Designing a minibinder against a DUF1801 domain-containing protein

The target is a DUF1801 domain-containing protein from the Bacteroidota/Chlorobiota group.

Target sequence: MNKFQKVDFKSIDDFLDYLPEEELNIVQRLRSLIIDTVPEIKERLAYNVPFYYRHYRLLYIWPSAIPWGGLKSGVSLGFCYGALIVDGGYLNKTDKKQTATKNFKNVKEIDVFLLRDLIYQSTEIDNALFKKKRNKTK

Starting binder sequence: QEEAEELFEEAMQMLREMMEQLAALSSEDSREILEVLDDMQEAVEAAKDDEEELEEFYEELEFFADIIEEMAASAAYRRAAQ

Co-folded model of the target and the binder:
Amino acid sequence: MNKFQKVDFKSIDDFLDYLPEEELNIVQRLRSLIIDTVPEIKERLAYNVPFYYRHYRLLYIWPSAIPWGGLKSGVSLGFCYGALIVDGGYLNKTDKKQTATKNFKNVKEIDVFLLRDLIYQSTEIDNALFKKKRNKTK
Amino acid sequence: QEEAEELFEEAMQMLREMMEQLAALSSEDSREILEVLDDMQEAVEAAKDDEEELEEFYEELEFFADIIEEMAASAAYRRAAQ
Repeated sequence: MNKFQKVDFKSIDDFLDYLPEEELNIVQRLRSLIIDTVPEIKERLAYNVPFYYRHYRLLYIWPSAIPWGGLKSGVSLGFCYGALIVDGGYLNKTDKKQTATKNFKNVKEIDVFLLRDLIYQSTEIDNALFKKKRNKTK
Repeated sequence: QEEAEELFEEAMQMLREMMEQLAALSSEDSREILEVLDDMQEAVEAAKDDEEELEEFYEELEFFADIIEEMAASAAYRRAAQ
């Protein structure tokens, strides 16, 4: 349990059951893409939304139906170290310290090949950060 | 020990700046996040001599700073669209 999290949902299933159908469709497609791309990834709720972990926190999915995400509508895919991703201006990085996001209004906006490339970059960043920390502790 | 002190002071400064930004937003979401930041401030204070724990808190503070920035951008957009 994250010690700063006040969680209303007890599970990913509870979170999914809460969502309106159009947001659920986007969320499920993004979840499938993430899990298929990085099969070892761990999915956990934080701040009532799914976060995705390898060595560190990599990604999150924030539907507009869940507070704090800053969206009017749709679903945001967040890259926790998105500032380090080479994306050609695809992700929103404006005034962000570490994250970068993309908002999806419907499933047809999901570019599977582009997103998979960005997710692979996230895993490489995660590997590099982990290697750096291991060198400090050796 | 000096690294922990520097990180502690940076974390406390970031907390103060974020709390000011949230107060200016004056929304239900911003008030809820202020409560989270109050709790986080207490946790940071309790960890002031623990560099590893402070590094973890600092990462979380940067994440919240980005959330708050997104909220602020959304509020500005709504005003411009009126």

Every structure here is a computed model, and every binding outcome is a prediction rather than a measurement.

1. The starting binder is the first template, the design a mutant has to beat. Its F63 lies against target Y47, F51, R57, Y60, W62 and T99, and its E69 sits near the like-charged target D95. Does F63R+E69K disrupt the predicted association? Yes, severely. No reliable binding pose emerges. A charged arginine probably suits this largely aromatic site poorly, though E69K cannot be judged separately.

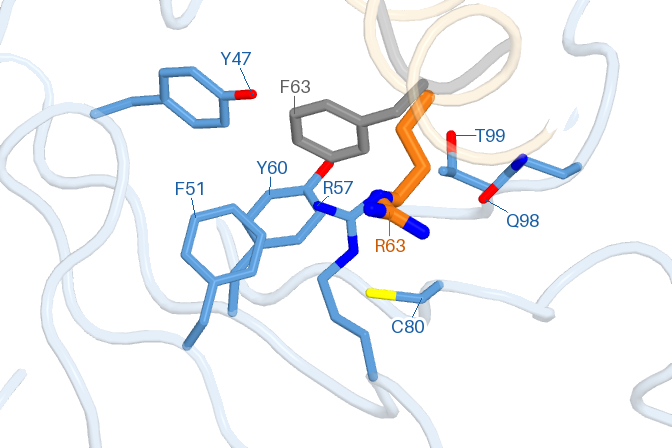
F63R, overlaid on the template's pose, near target Y47, F51, R57 and Y60, with old side chains gray, new ones orange and target residues blue. Each close-up shows one of several predicted models, with close polar atoms joined by dashes; the text counts only contacts that most of the models share.

2. On the binder's second helix, E35 makes no lasting target contact; on the third, E70 forms a salt bridge with target K96. Does E35A+E70D help or harm predicted binding? It helps. A35 rests against target F4, and the shorter D70 keeps the bridge. Adding a nonpolar contact while preserving the charge pair may explain the gain. This mutant becomes the template.

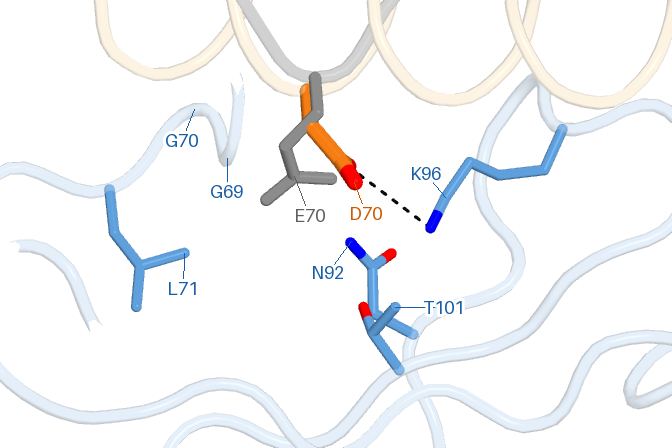
E70D near target G69, G70 and K96.

3. Binder E60 hydrogen-bonds to target Y47 and pairs with R57, while binder E62 touches target K97 and hydrogen-bonds to Q98. Would you class E60T+E62R as enhancing, reducing or neutral for predicted affinity? Strongly reducing. R62 still reaches K97 and Q98, but T60 only grazes Y47 and loses the salt bridge. Removing two acids beside positively charged target residues is a likely cause.

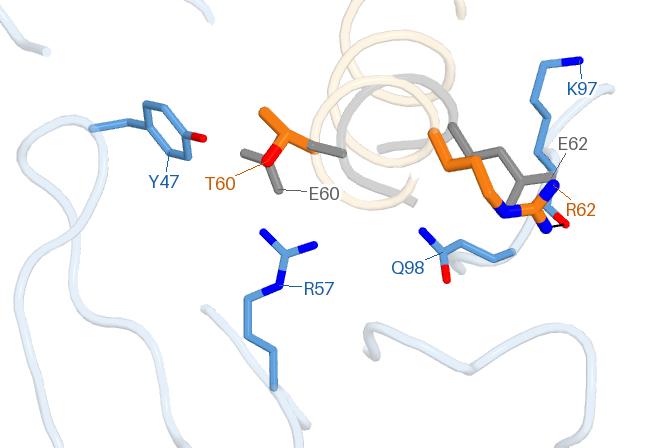
E60T+E62R with target Y47, R57, K97 and Q98.

4. Binder E52 only brushes target K133. Binder D66 nestles against target K96, K97 and T99, hydrogen-bonding to the backbone of K97, Q98 and T99 and to the T99 side chain. Is the modelled association disrupted by E52Y+D66E? Yes, badly. The model finds no dependable pose. Glutamate's extra carbon may fit this loop less well, but the tyrosine could also contribute.

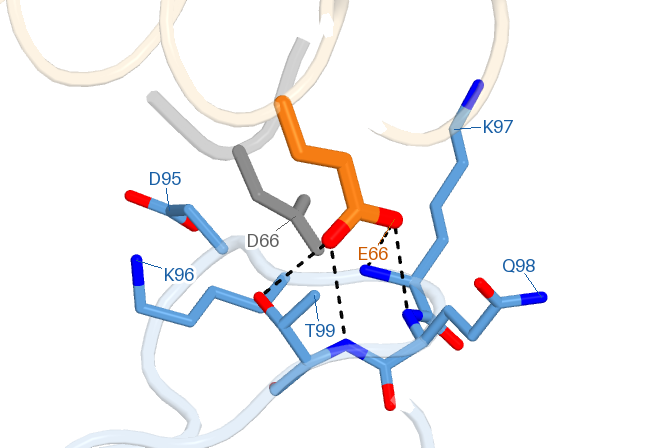
D66E beside the target loop from D95 to T99.

5. F63P+D66H replaces both the binder ring that meets target Y47, F51, Y60 and W62 and the aspartate that holds the target's K97 to T99 backbone. Is predicted binding helped or harmed? Greatly harmed. No convincing complex forms in the model. Proline tends to break helices, and histidine lacks a carboxylate to receive several hydrogen bonds, so either could be responsible.

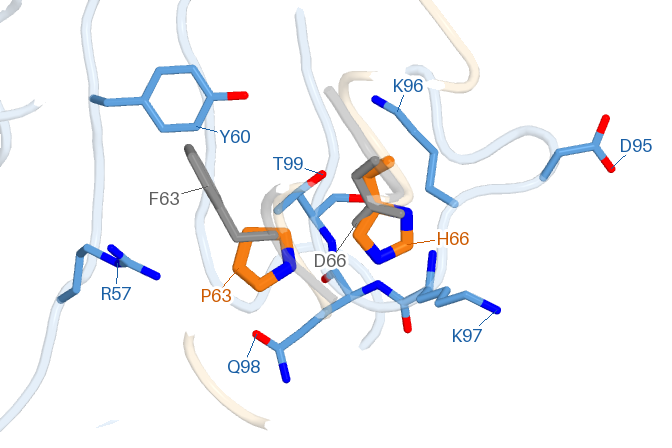
F63P+D66H, overlaid on the template's pose, near target R57, Y60 and D95 to T99.

6. Binder A35 and D39 both touch target F4, and D39 also forms a salt bridge with target K3. Is A35R+D39Y predicted to raise affinity, lower it or leave it alone? It leaves it about the same. Both new residues still meet F4, although the bridge is gone. This edge of the interface seems to accept larger side chains without rewarding them, and the template stays.

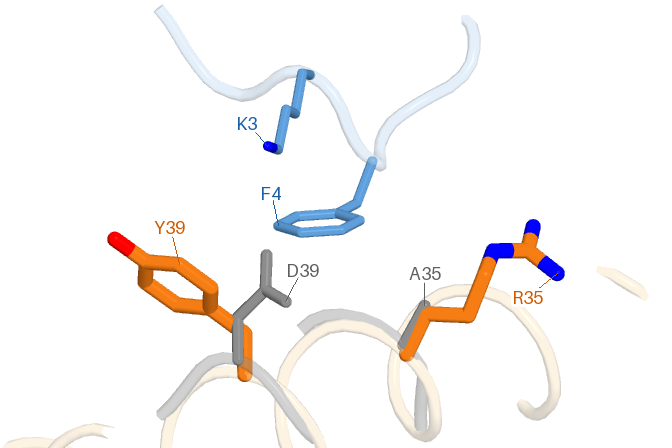
A35R+D39Y beside target K3 and F4.

7. Binder F63 sits among the target's aromatic rings, and binder D70 pairs with target K96. Does F63I+D70Q disrupt association in the model? Yes, drastically. No trustworthy pose remains. Isoleucine is hydrophobic but branched, and may be a poor stand-in for a flat ring. Glutamine also removes the charge facing K96, so the blame cannot be assigned to one site.

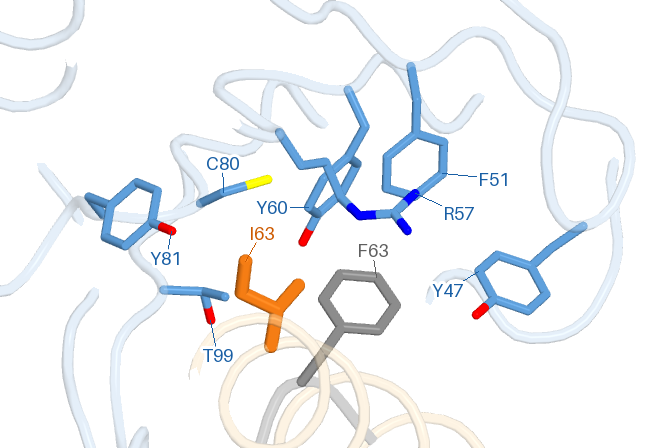
F63I among target Y47, F51, R57 and Y60.

8. In the binder's second helix, E28 forms a salt bridge with target K6, and I33 leans on target W68. Does E28H+I33L help or harm predicted binding? It harms it. H28 has no persistent partner, while L33 still touches W68, now joined by binder I67 and M71. The lost bridge or the altered fit around the tryptophan may outweigh those additions.

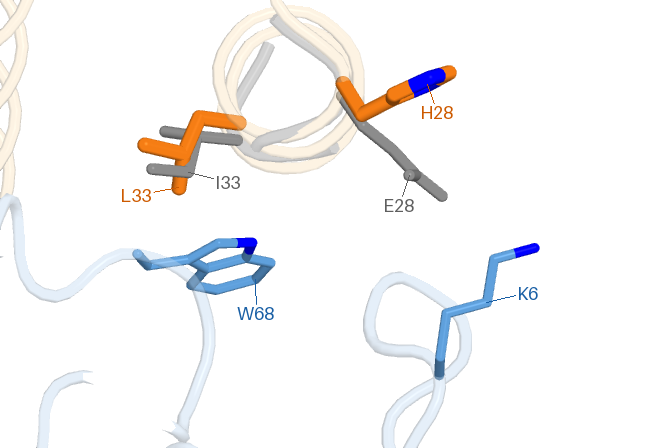
E28H+I33L with target K6 and W68.

9. Binder E32 touches target F4 and W68 and hydrogen-bonds to the latter, which binder I33 also contacts. Where does E32R+I33L fall for predicted affinity: enhancing, reducing or neutral? Sharply reducing. L33 stays on W68, but R32 only skims its neighbours. Binder D29 loses its hydrogen bond to the W68 backbone, and binder F64 loses contact with that residue. Together, the substitutions appear to loosen the hold on W68.

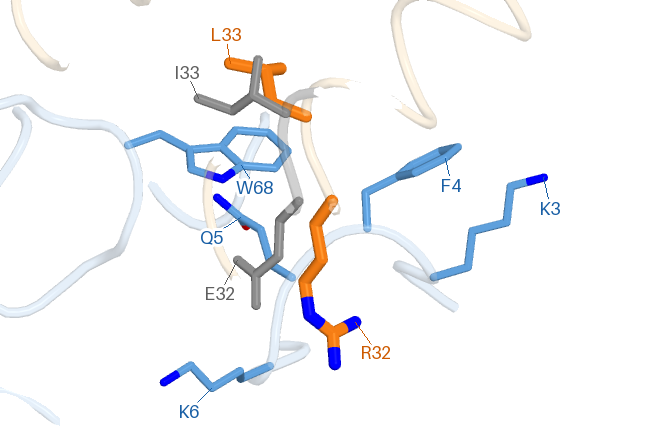
E32R+I33L near target F4, Q5, K6 and W68.

10. Binder I33 and A35 make nonpolar contacts with target W68 and F4, respectively. Does I33R+A35E disrupt the predicted association? Yes, severely. The binder has no credible modelled pose. Since E35 was present in the starting design, suspicion falls mainly on R33, which puts a long, charged side chain where a compact hydrophobic one met the tryptophan.

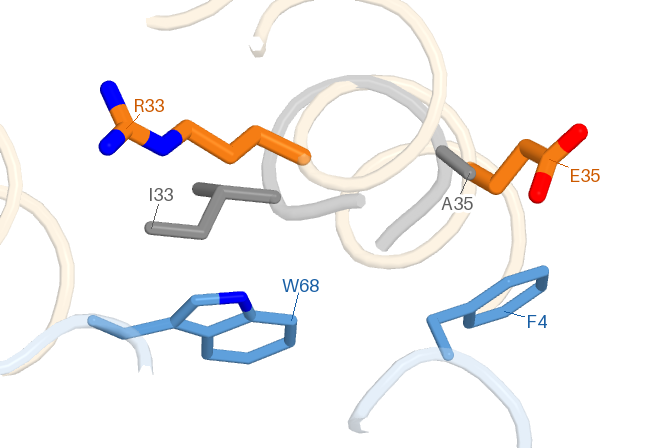
I33R+A35E with target F4 and W68.

11. Binder E60 pairs with target R57 and hydrogen-bonds to Y47, while binder D70 pairs with target K96. Is E60R+D70L good or bad for predicted binding? Very bad. The binder shifts: R60 has no stable contact, L70 meets target W62 and G69, and binder D29 and E32 lose their hydrogen bonds to target W68. The new hydrophobic contacts apparently cannot make up for two lost salt bridges and these hydrogen bonds.

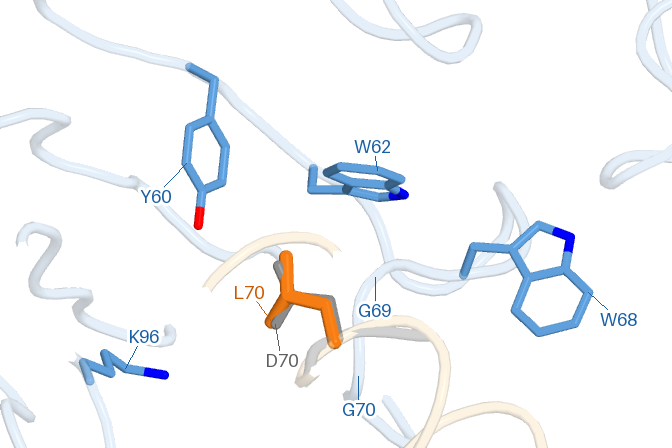
D70L near target W62, G69 and K96, with the template overlaid on the mutant's pose.

12. Binder D29 touches target P67 and W68 and hydrogen-bonds to the W68 backbone, with binder I33 also against W68. Is D29N+I33V expected to enhance affinity, reduce it or do neither? To reduce it greatly. Both new residues touch W68, but the backbone bond and P67 contact disappear. Neutral asparagine is a weaker acceptor and valine offers less surface, so even these conservative substitutions may slacken the fit.

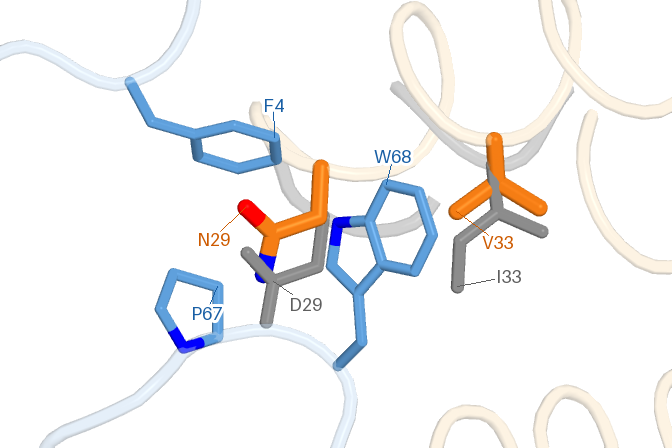
D29N+I33V near target F4, P67 and W68.

13. Binder V36 contacts target M1, F4 and W68, and binder I67 contacts target W62. Does V36Y+I67L disrupt the modelled association? No, it promotes it. Y36 lies against target F4, Y47 and W68 and hydrogen-bonds to Y47, while L67 keeps W62 and adds target G69. A ring linking three aromatic residues is an attractive explanation, though leucine may share the credit. Both substitutions enter the template.

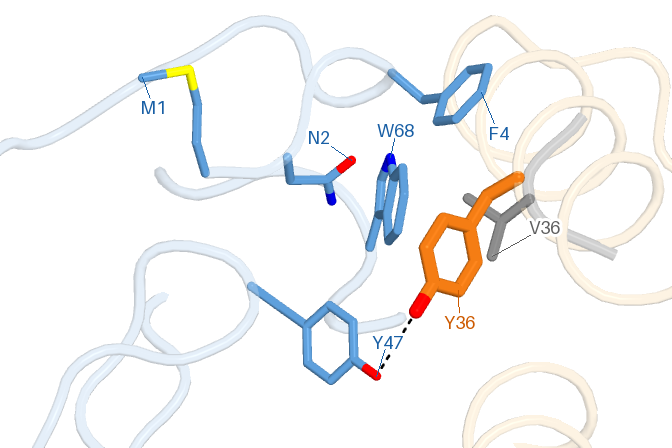
V36Y among target F4, Y47 and W68.

14. Binder E32 touches target F4, K6 and W68, with a hydrogen bond to W68, and binder D70 pairs with target K96. Does E32D+D70W help or harm predicted binding? It does great harm. D32 gains a salt bridge with K6 but loses the W68 bond. W70 trades K96 for a backbone bond to target G70, and binder M14, E62 and A65 all leave target K97. The new bonds seem poor compensation for those losses.

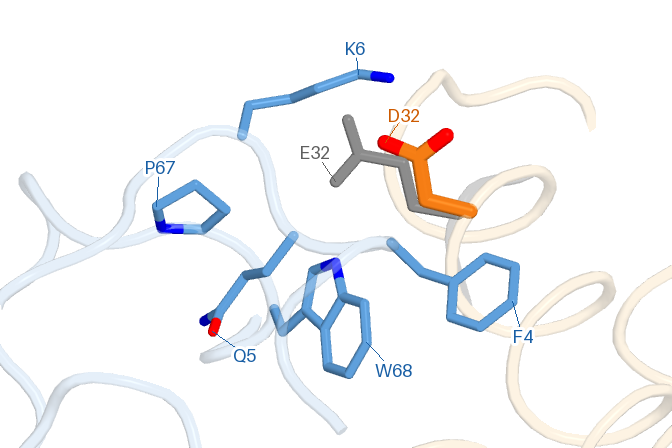
E32D near target F4, K6 and W68.

15. Toward the end of the binder's third helix, S74 barely reaches target G70 and K72, while R78 lies against the like-charged K72. How would you categorise the effect of S74Q+R78D on predicted affinity? Enhancing. Q74 hydrogen-bonds to the K72 backbone, and D78 forms a salt bridge with its side chain. Longer reach and a switch from repulsion to attraction plausibly both contribute. This is the new template.

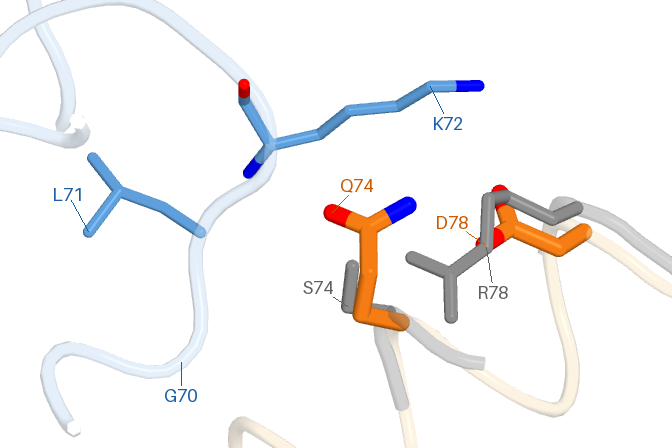
S74Q+R78D beside target G70, L71 and K72.

16. Binder E32 still contacts target F4, K6 and W68 and hydrogen-bonds to W68, whereas binder E55 has no regular partner. Does E32R+E55Q disrupt the predicted association? No, it is essentially unaffected. R32 keeps all three contacts and hydrogen-bonds to the F4 backbone instead, while Q55 stays unengaged. The contrast with mutant 9 suggests that arginine's effect depends on its surroundings, which now include binder I33 and Y36. The template is kept.

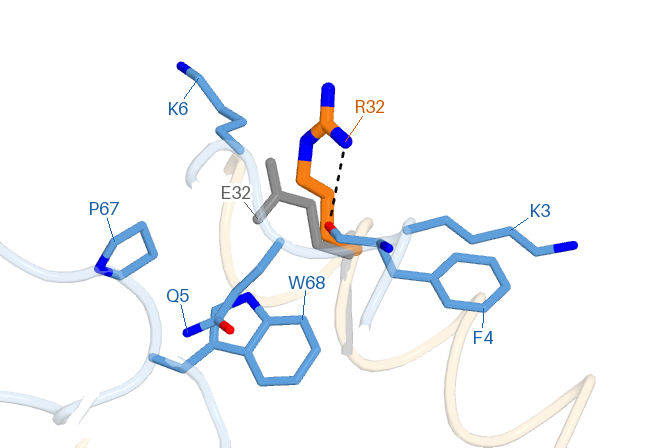
E32R near target F4, K6 and W68.

17. Binder F63 touches target Y47, F51, R57, Y60 and W62, and binder F64 spans target Y47 and W68. Is predicted binding helped or harmed by F63H+F64L? Harmed. H63 retains only F51 and Y60, L64 retains only Y47, and binder Y36 loses its hydrogen bond. The smaller side chains probably cover this aromatic surface less completely.

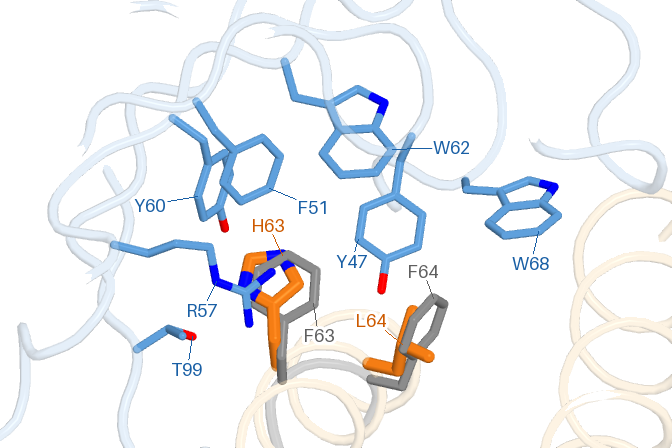
F63H+F64L among target Y47, F51, Y60, W62 and W68.

18. Binder E62 touches target K97 and hydrogen-bonds to Q98, while binder D66 bonds along the target's K97 to T99 backbone. Is E62R+D66E enhancing, reducing or neutral for predicted affinity? Reducing. E66 preserves the hydrogen bonds, but R62 loses its bond to Q98, and neither rests against K97. Binder F63 also leaves target Y47. Glutamate can evidently reach the loop, so the cost may lie in a displaced fit or in arginine's charge near K97.

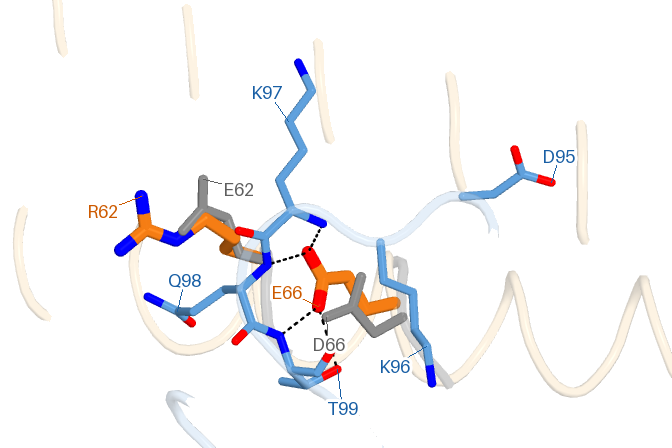
E62R+D66E along the target loop from D95 to T99.

The best design is mutant 15, which carries E35A+V36Y+I67L+E70D+S74Q+R78D. It is predicted to bind far better than the starting binder, with a confidently modelled interface.

Final binder sequence: QEEAEELFEEAMQMLREMMEQLAALSSEDSREILAYLDDMQEAVEAAKDDEEELEEFYEELEFFADLIEDMAAQAAYDRAAQ

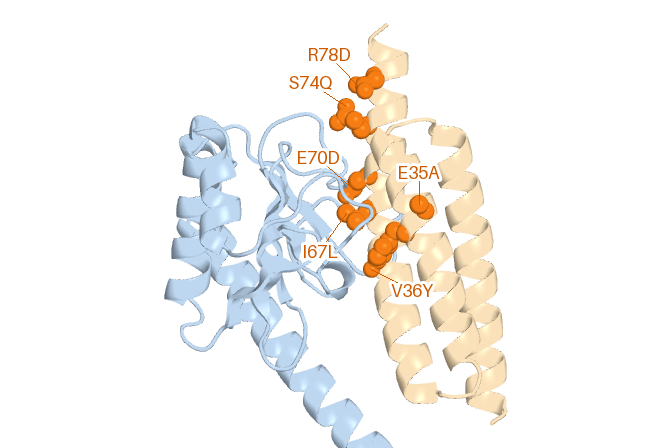
The final complex, with the target pale blue, the binder pale orange and side chains that differ from the start as orange spheres.

The predictions favor an aromatic centre bordered by acids, although paired substitutions leave individual contributions uncertain. At the centre, they favor binder F63 against target Y47, F51, Y60 and W62, with binder Y36 and F64 linking target Y47 to W68. Binder I33 suits target W68, and binder L67 suits target W62.

Around this centre, the models prefer binder D66 on the target's K97 to T99 backbone and binder D29 on the W68 backbone. Binder E28, E60, D70 and D78 pair with target K6, R57, K96 and K72, respectively, while binder E62 and Q74 hydrogen-bond to target Q98 and K72. Binder positions 35 and 39 appear more permissive, and position 32 can take arginine in some settings.

The predictions argue against replacing binder F63, D66 or I33, even with similar residues, and against removing the negative charge at binder positions 29, 60, 62 or 70.